# Tuning a minibinder against a DUF4347 domain

Our starting design is a 64-residue helical minibinder that rests its second and third helices against a DUF4347 domain-containing protein from Acetobacteraceae.

Target: MQNAAETSRQLLVLDPRLEGWAKLLVDVEPDVAVLVLDPARDGLTQVADVAQEFGDLTAIHIAGHGTPGRLRLGSIMLDAETLPSRADELAQLGAGLAAGGALLLWGADIGQGALGARFIAALSRAVGRDVAAAADRTGPAKLGGSWNLDMVSGRVDAHPFNAVRARTLEAHPVLLSAR

Starting design: MTIEELKEKLKEYAVYFENMPESLKFTYKNILKYVSDNSDEPSLEEAIEALEAVLDQYKKEKEK

Predicted complex (target, then binder):
Amino acid sequence: MQNAAETSRQLLVLDPRLEGWAKLLVDVEPDVAVLVLDPARDGLTQVADVAQEFGDLTAIHIAGHGTPGRLRLGSIMLDAETLPSRADELAQLGAGLAAGGALLLWGADIGQGALGARFIAALSRAVGRDVAAAADRTGPAKLGGSWNLDMVSGRVDAHPFNAVRARTLEAHPVLLSAR
Amino acid sequence: MTIEELKEKLKEYAVYFENMPESLKFTYKNILKYVSDNSDEPSLEEAIEALEAVLDQYKKEKEK
Repeated sequence: MQNAAETSRQLLVLDPRLEGWAKLLVDVEPDVAVLVLDPARDGLTQVADVAQEFGDLTAIHIAGHGTPGRLRLGSIMLDAETLPSRADELAQLGAGLAAGGALLLWGADIGQGALGARFIAALSRAVGRDVAAAADRTGPAKLGGSWNLDMVSGRVDAHPFNAVRARTLEAHPVLLSAR
Repeated sequence: MTIEELKEKLKEYAVYFENMPESLKFTYKNILKYVSDNSDEPSLEEAIEALEAVLDQYKKEKEK
């Protein structure tokens, strides 16, 4: 596909509890800034503050753990029932995304089933931007996973390959853990 | 890796820091914070791997 020449800004958020997280930094695209979460602190606060500092992000990618309808961010867990209590910080995170920008959740299973669909829809409303997540295993095809984020709240044109080259993601040594 | 070996790696990266693009500067600082917060050998090894990836990316971009 041919793209017009343009500069974009992306944020890649890494949970350092992920096996091999440092390997994801190989071949990141030049417009990507990487945040390594402090797992002992509130991760939503960390991401929202950085997103606000950057502004106009075309995508925020979160490489972290989850289960159906649930996302772990540092020391906290988000699901459809906890989102209302975090509304201000979720709006802050979304304000860091440009119009048309998206939030991509790489964690396996987050988008799975009715719980996943409900969570993704609620999260999208709270951040005010479209959200994509995986309904199944995330990771290299050779390990039985996929990097396509197939549960979406609307239209998400961004893809994990926009942040990290496909060769690096498909060579990653493990699936991203669902737990 | 020893603390002294880590300091030598950080000196190498400091030479390039002021000229890094903003995204790489942010990433570099963030990895340094991870190093300061984690002292066990596997975490330090992962952090060095990450710093080397950042340096390699900068060098590739400078060659353009």

On helix 2, the binder's Phe26 nestles among the target's Ala33, Val34, Leu35, Val50 and Phe54, while its Thr27 and Asn30 hydrogen-bond to the backbone of a target strand. Helix 3 covers the target's Trp21 to Val26, with salt bridges from binder Glu49 and Lys60 to target Lys23 and Asp27.

All structures and binding outcomes here are predictions, with no experimental measurements behind them.

## A50K and A53S

Does this mutant outperform the starting design? Prediction: no, it underperforms.

The binder's Ala50 touches target Trp21, but lysine reaches to Val26 instead, and the pose shifts. Ser53 loses alanine's contacts with target Leu25 and Val26. Polar side chains may suit this greasy patch poorly.

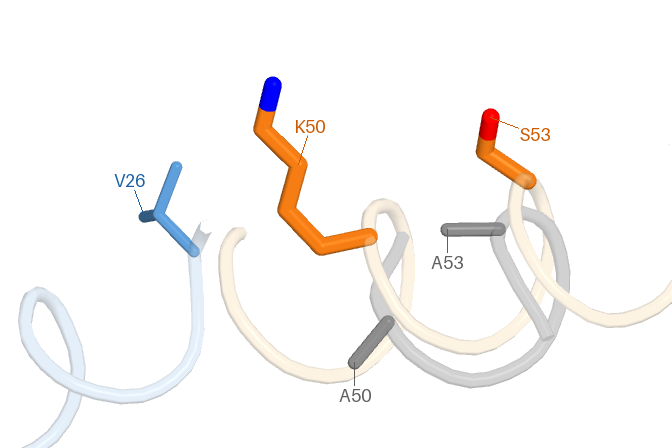
A50K and A53S near target Val26, with the old binder laid onto the new pose: old side chains gray, new ones orange, target residues blue. Throughout, dashed lines are the polar contacts of just the one model drawn; some don't hold up in repeat predictions, and the text doesn't count them.

## P21S and N30S

Is this mutant a tighter or looser binder than the start? Prediction: tighter, making it the current lead.

Binder Ser30 keeps asparagine's hydrogen bond to the backbone of target Val36 but gives up its packing against Leu35 and Val36. Binder position 21 has no lasting contact either way, so the contacts don't explain the gain.

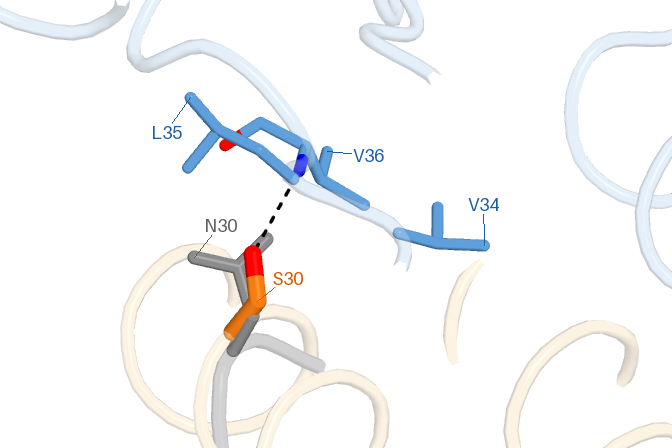
N30S beside target Val34, Leu35 and Val36.

## D37N and A50T

Would these substitutions improve the current lead? Prediction: probably not; binding looks far worse.

D37N removes a negative charge near target Asp38, which ought to help. But binder Thr50 trades target Trp21 for Ala22 and Leu25, and binder Glu49 loses its salt bridge. The branched threonine may crowd this spot.

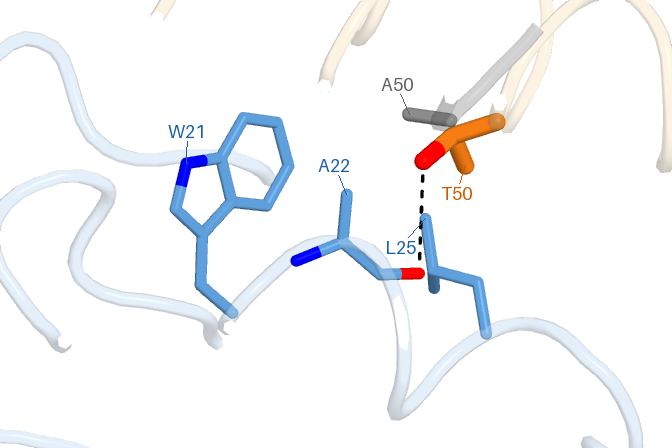
A50T with target Trp21, Ala22 and Leu25.

## F26K and E49D

Should we keep this mutant or drop it? Prediction: drop it; binding suffers badly.

No reliable binding arrangement emerges. Lysine puts a charge where the binder's Phe26 fills a hydrophobic pocket, and aspartate shortens the reach toward target Lys23. Either could contribute.

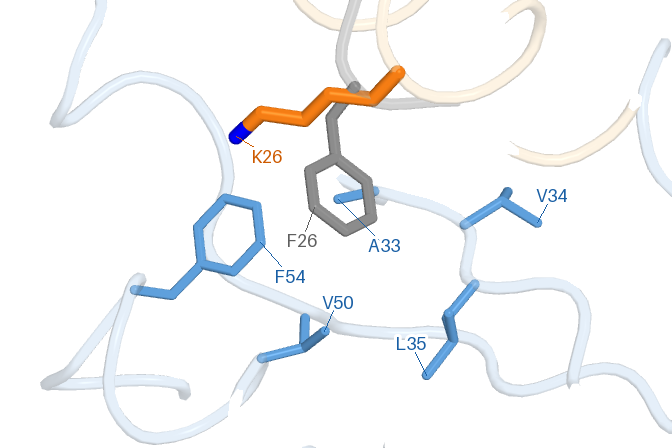
F26K with target Ala33, Val34, Leu35, Val50 and Phe54.

## A53I and Q57K

How does this pair affect affinity? Prediction: affinity decreases.

Binder Ile53 adds target Val26 to its Leu25 contact, and Lys57 retains glutamine's hydrogen bond to the target's Val28 backbone. However, the binder's Lys60 loses its salt bridge to target Asp27, which may outweigh the extra packing.

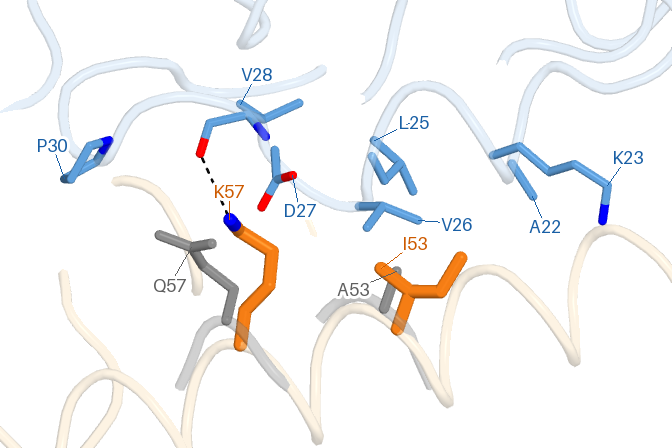
A53I and Q57K along the target stretch from Ala22 to Pro30.

## T27V, Y34M and E61Q

Does this mutant beat the current lead? Prediction: no, it falls far short.

Binder Val27 still touches target Val34 but lacks the hydroxyl for threonine's backbone hydrogen bond, a plausible cost. Met34 keeps tyrosine's partners and adds target Asp38, while Gln61 loses a faint contact with target Pro30.

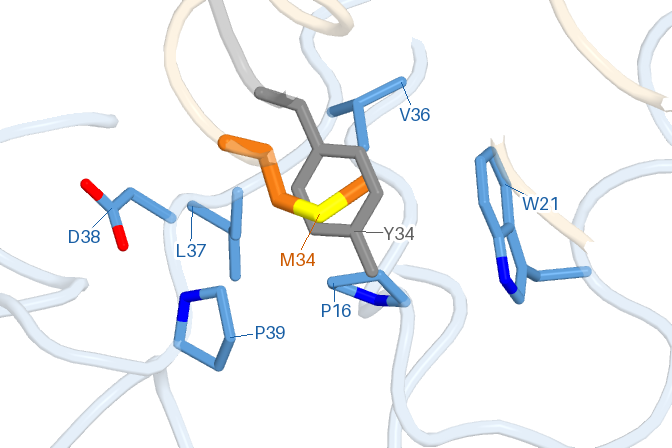
Y34M among target Pro16, Trp21 and Val36 to Pro39.

## Y34F and E46M

Is this mutant tighter or looser than the current lead? Prediction: tighter, so it takes over.

Binder Phe34 meets target Pro16, Trp21 and Val36, just as tyrosine does. Met46 exchanges glutamate's hydrogen bond to target Trp21 for broader contact across Gly20, Trp21 and Ala22. Both substitutions make a largely nonpolar junction more hydrophobic.

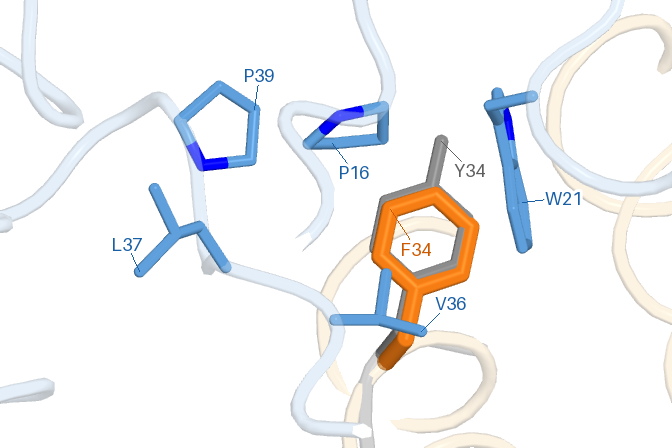
Y34F facing target Pro16, Trp21 and Val36.

## S23P and L55I

Would this pair make the binder better? Prediction: probably, yes, and both substitutions carry forward.

Binder Pro23 gives up serine's hydrogen bond to the target's Pro30 backbone, but keeps Ala33 and adds Glu6, Ser8 and Asp31. Proline may also steady the start of helix 2. Binder position 55 stays off the interface.

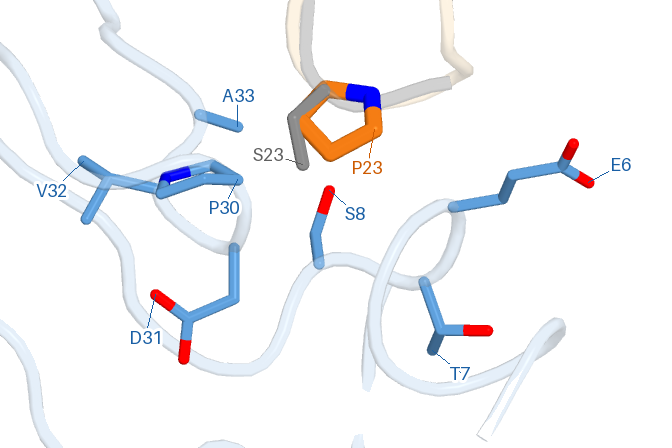
S23P near target Glu6, Ser8, Asp31 and Ala33.

## S30D and K33D

Is this mutant one to keep or drop? Prediction: drop it; binding is much weaker.

K33D removes a positive charge near target Arg41, which sounds helpful, yet the model finds no convincing pose. One possibility is that binder Asp30, replacing serine's hydrogen-bond donor, buries a charge against the target's Val36 backbone.

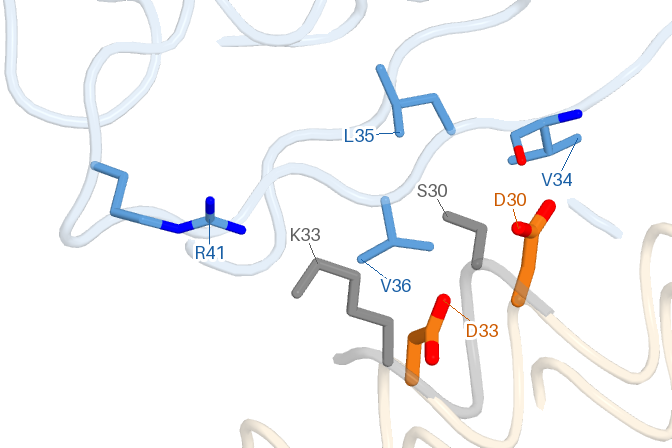
S30D and K33D, laid onto the earlier pose, with target Val34, Leu35, Val36 and Arg41.

## N19G and M46E

What do these substitutions do to affinity? Prediction: nothing discernible, so the current lead stays.

Binder Glu46 recovers its hydrogen bond to target Trp21 and loses methionine's wider contact. Binder position 19 has no steady partner. The tie hints that Y34F mattered more than E46M earlier.

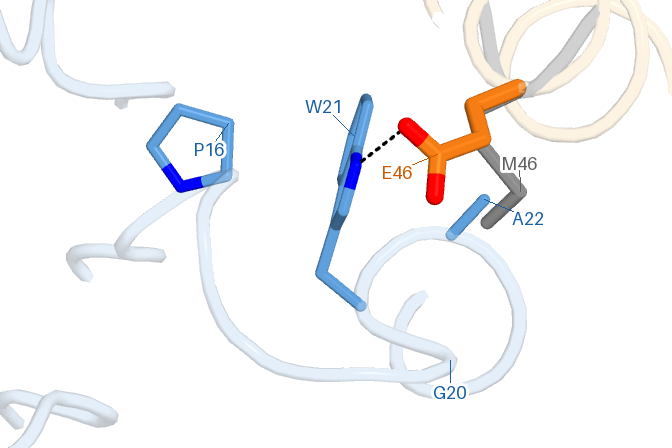
M46E beside target Pro16, Gly20, Trp21 and Ala22.

## S30L and E61M

Does this mutant outperform the current lead? Prediction: no, it does far worse.

Binder Leu30 swaps the backbone hydrogen bond for contact with target Leu35 and Val50, and Met61 settles against target Pro30. The pose shifts, and binder Phe26 loses target Val34 and Leu35. Leucine may be levering it out of place.

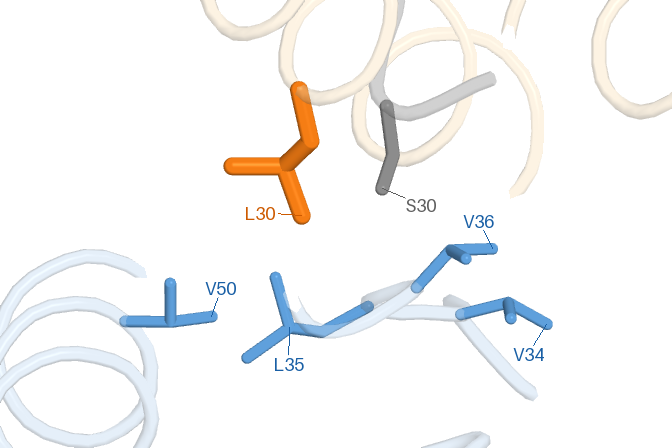
S30L with target Val34, Leu35, Val36 and Val50.

## L6F, D37S and M46E

Does this trio bind more tightly or more loosely? Prediction: more tightly, giving a new current lead.

Binder Ser37 removes the negative charge beside target Asp38, and binder Lys33 no longer sits near target Arg41. Glu46 again hydrogen-bonds to target Trp21, while binder Phe6 lies off the interface. Since M46E featured in a tie, reduced repulsion is a plausible explanation.

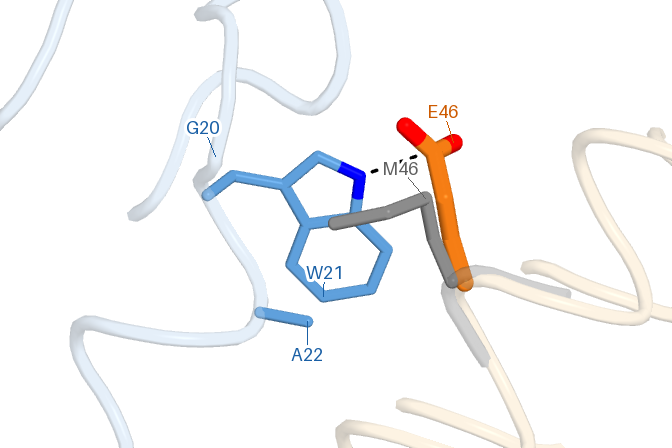
M46E against target Gly20, Trp21 and Ala22.

## S30E and Q57F

Would these substitutions help? Prediction: probably not; binding looks worse.

The binder adopts a different pose, with its Phe57 touching target Arg9, Gln10, Asp31 to Ala33 and Phe54. That new surface apparently fails to repay the lost backbone hydrogen bonds from binder positions 30 and 57.

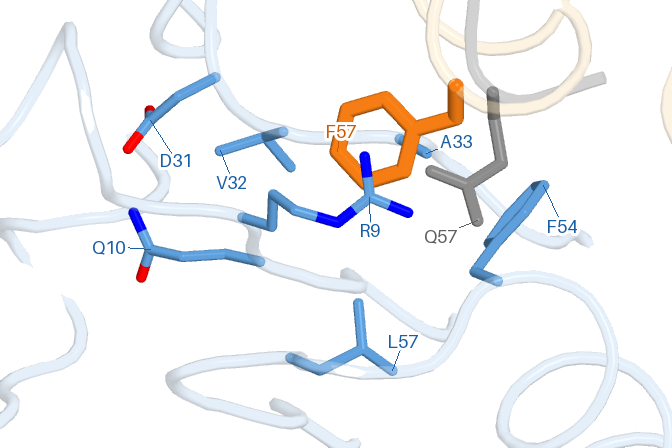
Q57F near target Arg9, Gln10, Asp31 to Ala33 and Phe54, with the old binder laid onto the new pose.

## F26I, E46D and Q57Y

Would you keep this mutant? Prediction: no; binding suffers greatly.

Binder Ile26 retains only target Ala33 and Phe54, suggesting an underfilled pocket. Asp46 preserves the contacts with target Trp21, but Tyr57 loses the hydrogen bond to target Val28 and merely grazes that region.

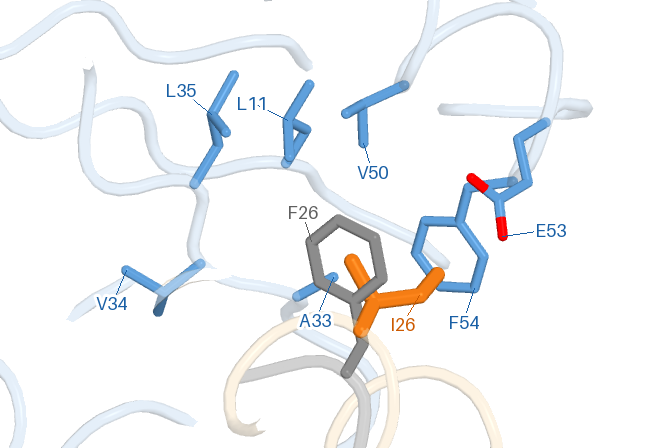
F26I at the target pocket formed by Ala33, Val34, Leu35, Val50 and Phe54.

## I31L and A50S

How does affinity respond to this pair? Prediction: it falls sharply.

Binder Leu31 engages target Trp21, Leu25 and Val36 more fully than isoleucine does. Ser50 keeps target Trp21 but loses Ala22, and binder Ala53 loses target Val26. Added bulk or a buried hydroxyl could be responsible.

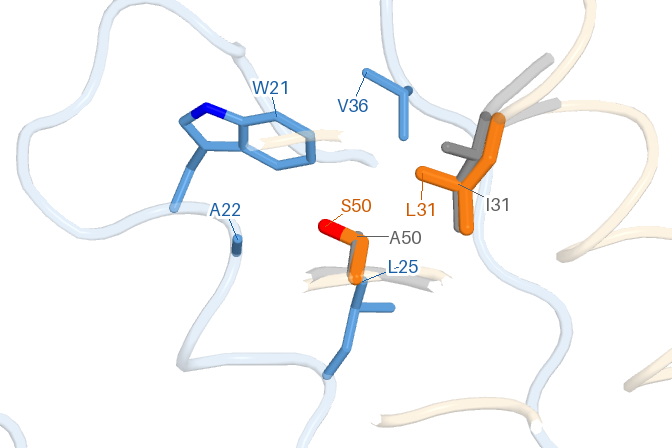
I31L and A50S around target Trp21, Ala22, Leu25 and Val36.

## E22N, P23L and A53W

Is this mutant better than the current lead? Prediction: no, it is worse.

E22N removes a like charge near target Glu6, but binder Leu23 loses proline's contacts with target Glu6 and Ser8. Binder Trp53 hydrogen-bonds to the target's Leu25 backbone, while binder Gln57 loses its bond to target Val28, perhaps displaced by the large ring.

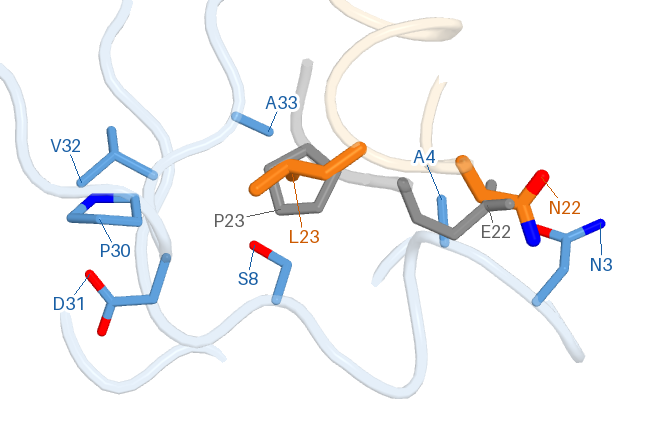
E22N and P23L near target Ser8 and Pro30 to Ala33.

## The final design

The best design overall is the L6F, D37S and M46E mutant. It differs from the start by L6F, P21S, S23P, N30S, Y34F, D37S and L55I, and is predicted to bind far better, with a confidently modelled interface.

Final design: MTIEEFKEKLKEYAVYFENMSEPLKFTYKSILKFVSSNSDEPSLEEAIEALEAVIDQYKKEKEK

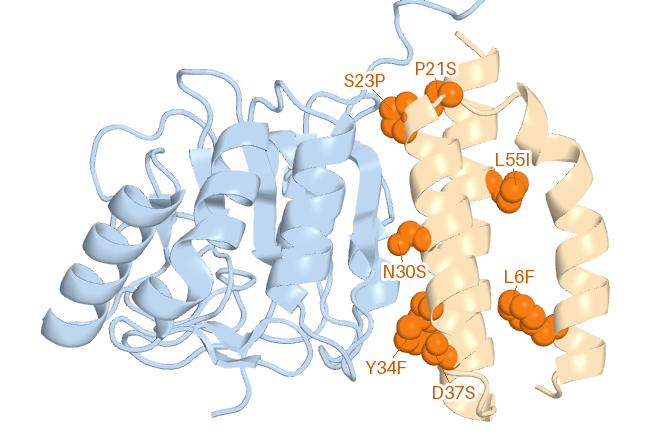
The final complex, with the target pale blue, the binder pale orange and side chains that differ from the start as orange spheres.

## What this target wants

Every mutant combines substitutions, so individual preferences remain inferences. On binder helix 2, the predictions favor phenylalanine at 26 to fill the hydrophobic pocket, phenylalanine at 34 against target Trp21, and proline at 23. Small hydroxyl side chains at 27 and 30 suit the target's strand backbone, and serine at 37 avoids repelling target Asp38.

On binder helix 3, they favor alanine at 50 and 53, Gln57 for its backbone hydrogen bond, and Glu49 and Lys60 for their salt bridges. Position 46 accepts glutamate or methionine.

The changes to avoid are lysine or isoleucine at binder position 26, acidic or bulky hydrophobic residues at 30, larger or polar residues at 50 and 53, and aromatics at 57. In these models, extra contact rarely pays when it disturbs the pocket or the backbone hydrogen bonds along the target's strand.